Interviewer: The target is a DUF1653 domain-containing protein from Eubacteriales: MKEWEGKVVKHFKGDLYLILDTNVIHTETNERMIYYKALYGDYGTFVRPASMFAERCNSEQFEKYGQEYRFELAENKSRKK

The starting design is a 69-residue minibinder: DIIDEYLEEFKEFAKKTGSKDELKKFIEENYIDALIVYAAYAHEKGLEVSFENIEKHADEFADWIIAQQ

Where does it sit?

Designer: Across the target's strands and neighbouring loops. The binder's third helix lays Ile32, Leu35 and Ile36 over a hydrophobic patch that includes target Val8, Leu16 and Leu18, with the first helix and a loop alongside. All structures and outcomes here come from computation, not measurement.

Interviewer: Each trial mutates the best design so far, the parent. What do Ile2Leu, Leu35Val and Ala40Val do?

Designer: Together they are predicted to weaken binding. In the parent, Ile2 rests on target Gly6, Leu18 and Leu20, Leu35 meets target Leu16 and Leu39, and Ala40 has no stable contact. The variant cannot be placed reliably, so the cause is unclear.

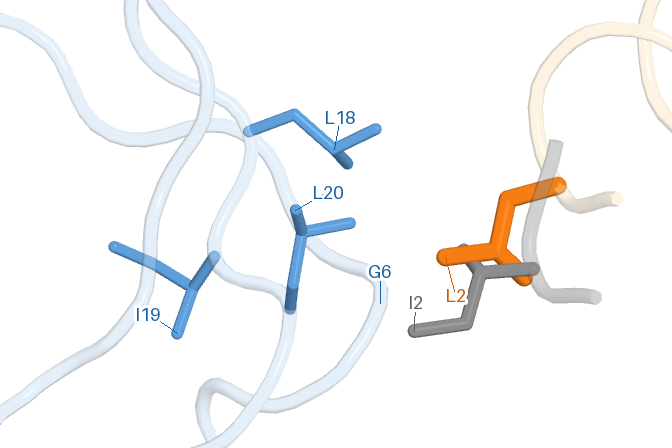
Ile2Leu near target Gly6, Leu18 and Leu20, with the old side chain gray, the new one orange and target residues blue. Only one of the repeated predictions is pictured each time, with dashes for its possible hydrogen bonds; a bond that most other predictions lack is treated as absent in the text.

Interviewer: And Ile32Asn?

Designer: It is predicted to be beneficial and becomes the parent. Isoleucine lies against target Val8, Ala74 and Asn76. In a shifted pose, asparagine meets target Lys7 and Val8 and hydrogen-bonds to the backbone of Val8 and Ala74. Its amide probably satisfies backbone groups that a hydrocarbon cannot.

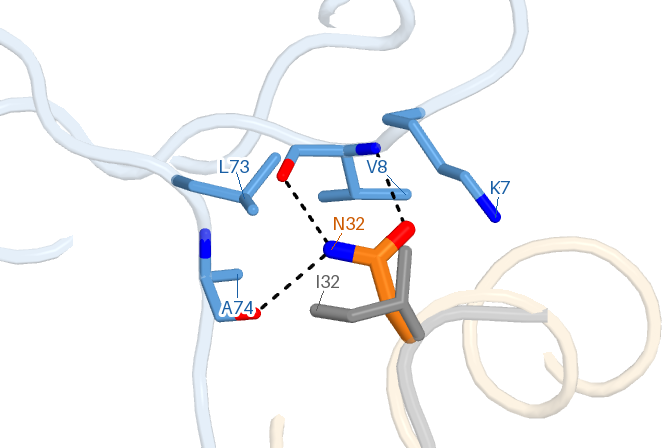
Ile32Asn near target Lys7, Val8 and Ala74, with the old binder laid onto the new pose.

Interviewer: What about Glu28Gln, Tyr31Ile and Ala42Gln?

Designer: They underperform badly in silico. Gln28 grazes target Asn76, Ile31 touches it as tyrosine does, and Gln42 gains a hydrogen bond to target Tyr43. Losing the ring at 31 may matter, but this trial cannot isolate that.

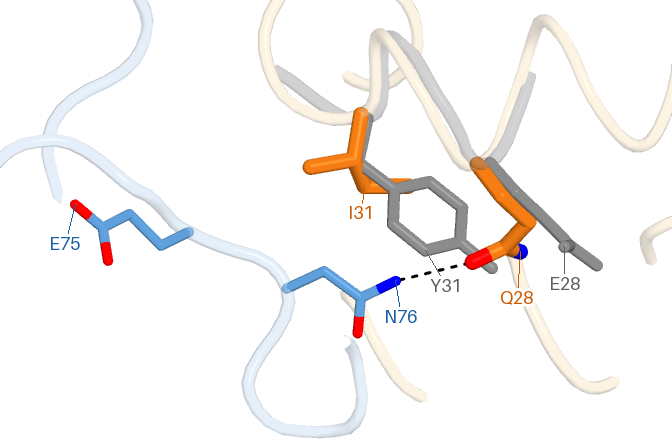
Tyr31Ile and Glu28Gln beside target Glu75 and Asn76.

Interviewer: How does Tyr31Phe fare?

Designer: It is predicted to bind more tightly and is kept. The ring, in the third helix, now covers target Glu75 as well as Asn76, and binder Phe51 gains contact with target Leu16. Shedding the hydroxyl may let the ring settle better.

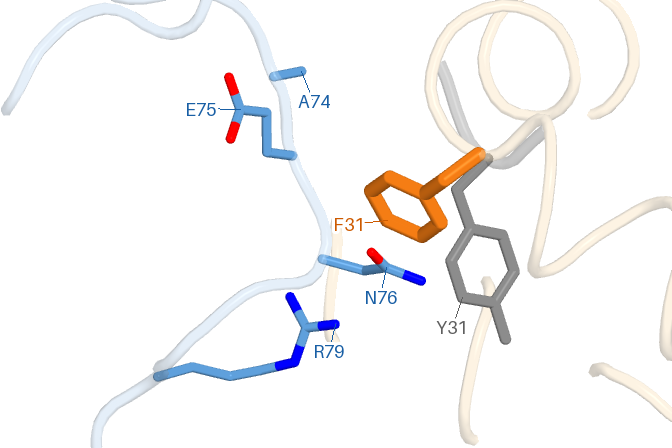
Tyr31Phe among target Ala74, Glu75, Asn76 and Arg79.

Interviewer: Further along that helix, His43Glu?

Designer: It is predicted to be strongly deleterious. Both side chains lean on target Tyr43, but binder Ala39 loses its packing and backbone hydrogen bond there. That may outweigh new contacts from binder Ile3 and Val49.

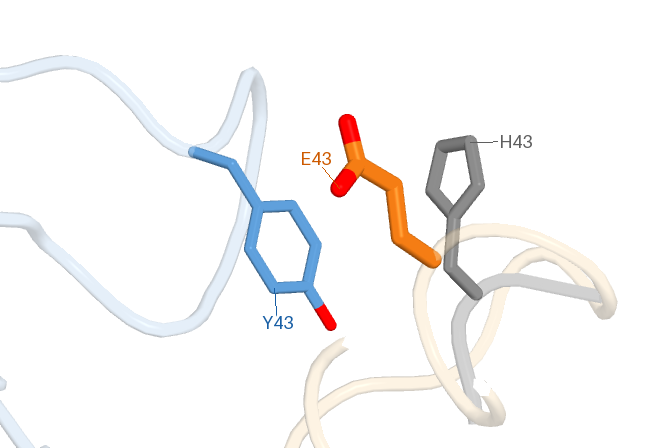
Binder His43Glu beside target Tyr43.

Interviewer: What happens with Ile2Val, Leu35Lys and Ile36Lys?

Designer: They are predicted to be very damaging, and no dependable pose emerges. The parent's Ile2 makes only glancing contact, but Leu35 and Ile36 cover target Val8, with Ile36 also on Leu18. Burying two charges there is plausibly costly.

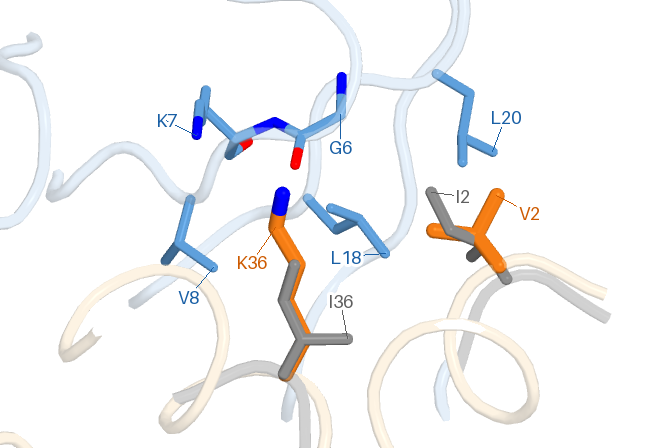
Ile2Val and Ile36Lys laid onto the parent's pose, near target Gly6, Val8 and Leu18.

Interviewer: And His43Glu with Glu48Lys and Glu55Asp?

Designer: The trio outperforms in silico, and all three carry forward. Glu43 stays on target Tyr43, while two previously unengaged positions join in: Lys48 in the loop lies against target Tyr40, and Asp55 in the fourth helix forms a salt bridge with target Arg79. Binder Glu28 also gains bonds to target Asn76 and Arg79. Since His43Glu alone fares poorly, one or both companions probably compensate.

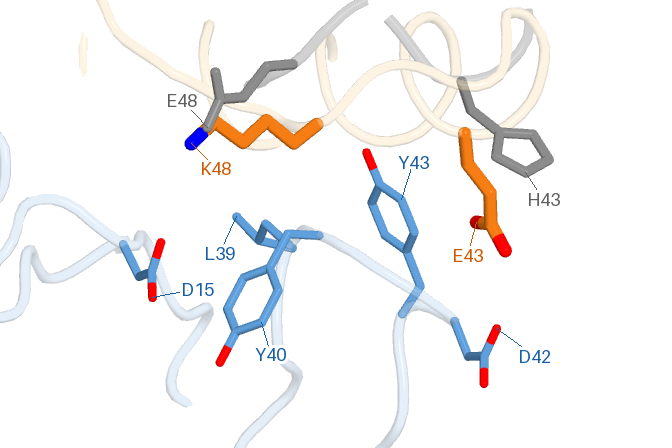
His43Glu and Glu48Lys near target Tyr40, Asp42 and Tyr43.

Interviewer: What does Ile2Ala do?

Designer: It is predicted to bind more weakly. Isoleucine touches target Gly6, whereas alanine holds no lasting contact, presumably because it is too short.

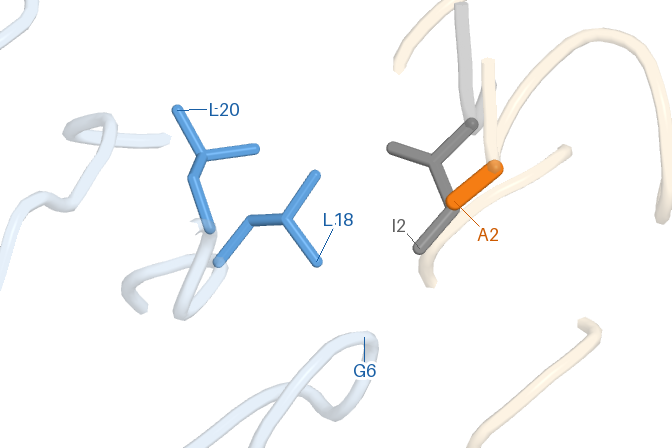
Ile2Ala near target Gly6, Leu18 and Leu20.

Interviewer: And Phe31Gln?

Designer: It is predicted to weaken binding greatly. Phenylalanine spans target Glu75, Asn76 and Arg79; glutamine only brushes Asn76, and binder Glu28 loses a hydrogen bond and its salt bridge. This stretch, though polar, seems to favor a broad ring.

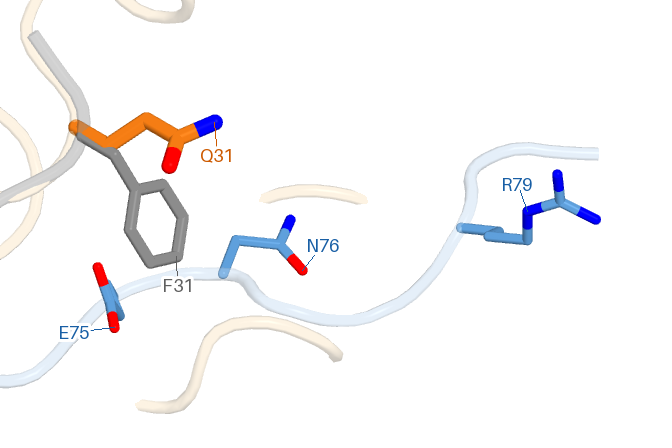
Phe31Gln beside target Glu75, Asn76 and Arg79.

Interviewer: How about Glu28Tyr, Glu43Trp and Leu47Val?

Designer: That set falls far below the parent in silico. Tyr28 gives up glutamate's bonds to target Asn76 and Arg79, and Val47 loses leucine's backbone hydrogen bond to target Tyr43, although Trp43 reaches target Asp42 as well as Tyr43. No single mutation can be blamed.

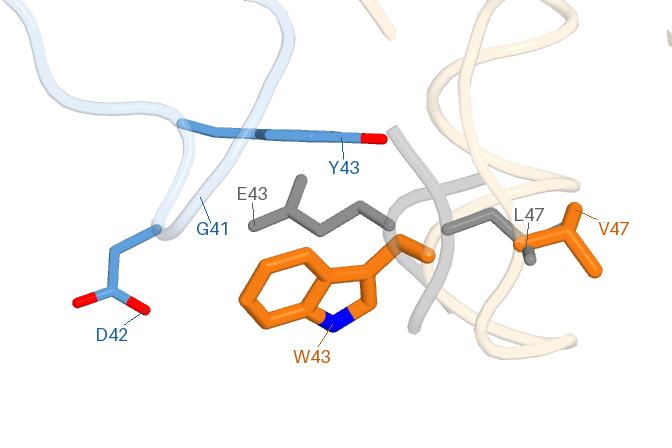
Glu43Trp and Leu47Val near target Gly41, Asp42 and Tyr43.

Interviewer: What of Glu28Trp, in the second helix?

Designer: It is predicted to be neutral, so the parent stays. Tryptophan keeps the backbone hydrogen bond to target Asn76 but trades glutamate's side-chain bonds for packing against target Asn76 and Lys77. The exchange appears roughly even.

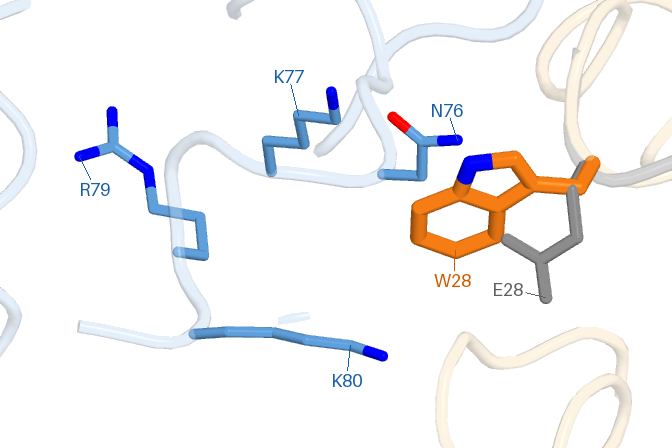
Glu28Trp near target Asn76, Lys77 and Arg79.

Interviewer: In the loop, Val49Leu?

Designer: It is predicted to be highly damaging. Valine nestles against target Leu16, Leu39 and Tyr43, with a backbone-to-backbone hydrogen bond to Leu39. Leucine loses that bond and the Tyr43 contact, and binder Leu35 leaves target Leu16. The longer side chain may push the loop away.

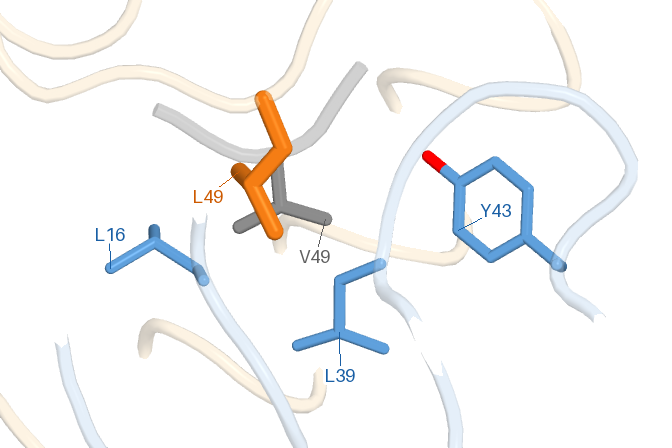
Val49Leu among target Leu16, Leu39 and Tyr43.

Interviewer: And Ile2Gln?

Designer: The variant is predicted to bind much more weakly. Both residues touch target Gly6, though binder Leu35 loses target Leu16. These contacts do not readily explain so large a drop.

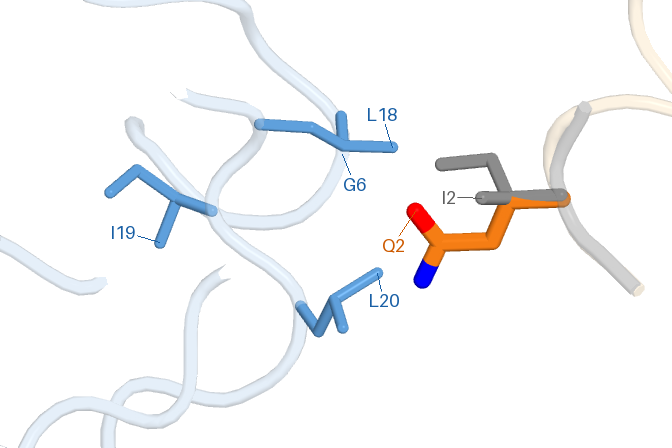
Ile2Gln near target Gly6, Leu18 and Leu20.

Interviewer: What comes of Phe31Arg, Asn32Val and Glu43Gln?

Designer: They are predicted to be severely deleterious. Arg31 merely skims target Asn76, losing the ring's wider contact. Val32 meets target Glu75 and Asn76 but cannot make asparagine's hydrogen bonds, while Gln43 remains on target Tyr43. Salt bridges from binder Glu28 to target Arg79 and binder Asp33 to target Lys7 also vanish, so several losses may add up.

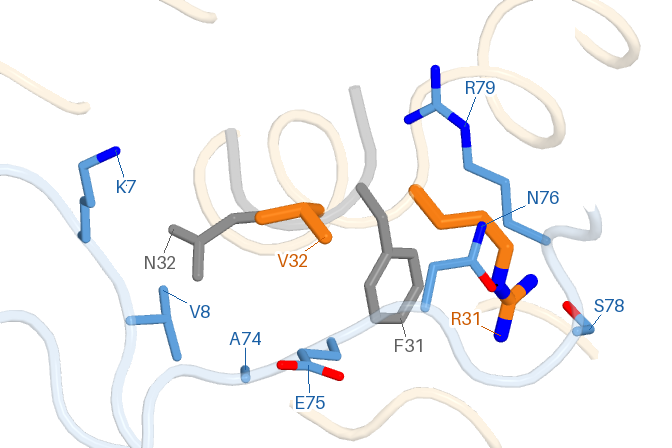
Asn32Val and Phe31Arg near target Val8, Ala74, Asn76 and Arg79.

Interviewer: And Tyr6Lys, Glu43Leu and Asp55Glu?

Designer: They are predicted to be tolerated, without improvement, and are not kept. Lys6 drops tyrosine's faint contact with target Gly6 and Lys7, and Leu43 still meets target Tyr43. Glu55 grazes target Asn76 instead of pairing with Arg79, suggesting that this salt bridge is dispensable here.

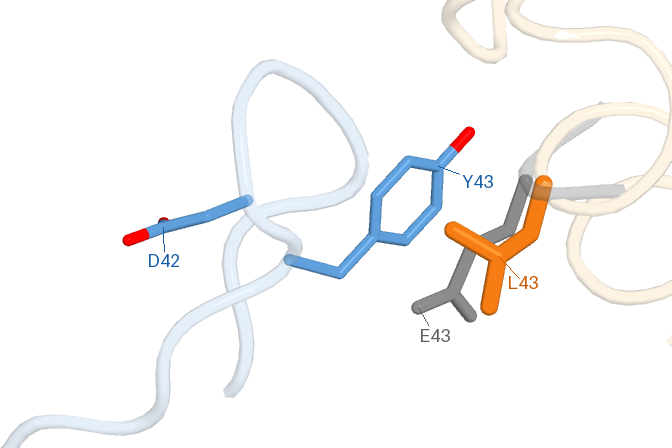
Glu43Leu beside target Asp42 and Tyr43.

Interviewer: What about Asn32Ala?

Designer: It underperforms in silico. Alanine hardly reaches target Ala74 and loses the hydrogen bonds to the target backbone, while binder Leu35 and Ile36 lose some packing. A new salt bridge from binder Glu43 to target Lys37 apparently cannot compensate.

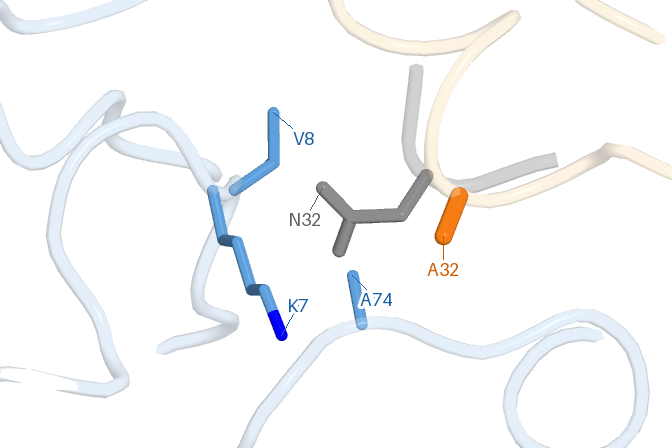
Asn32Ala near target Lys7, Val8 and Ala74.

Interviewer: Which design is best overall?

Designer: The one carrying Tyr31Phe, Ile32Asn, His43Glu, Glu48Lys and Glu55Asp. It far outperforms the start in silico, with a confidently predicted interface: DIIDEYLEEFKEFAKKTGSKDELKKFIEENFNDALIVYAAYAEEKGLKVSFENIDKHADEFADWIIAQQ

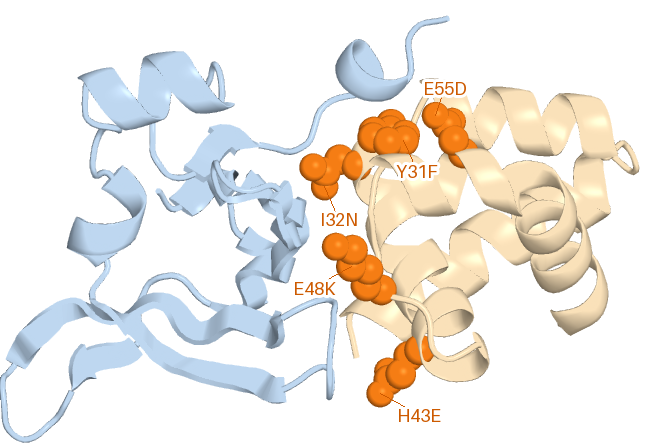
The final complex, with the target pale blue, the binder pale orange and side chains that differ from the start as orange spheres.

Interviewer: So what does this target want from a binder?

Designer: The predictions favor hydrophobic side chains at binder positions 35 and 36, over target Val8, Leu16 and Leu18. Beside them, they favor Asn32 to bond with the target backbone and Phe31 to lie across target Glu75, Asn76 and Arg79. Compact Val49 suits the loop, and Ile2 beats alanine or glutamine. Lys48 and Asp55 are supported only as a group with Glu43, while position 28 accepts glutamate or tryptophan.

They disfavor removing the ring at 31 or the amide at 32, lengthening Val49 to leucine, introducing Glu43 alone and, probably, placing charges over the hydrophobic patch.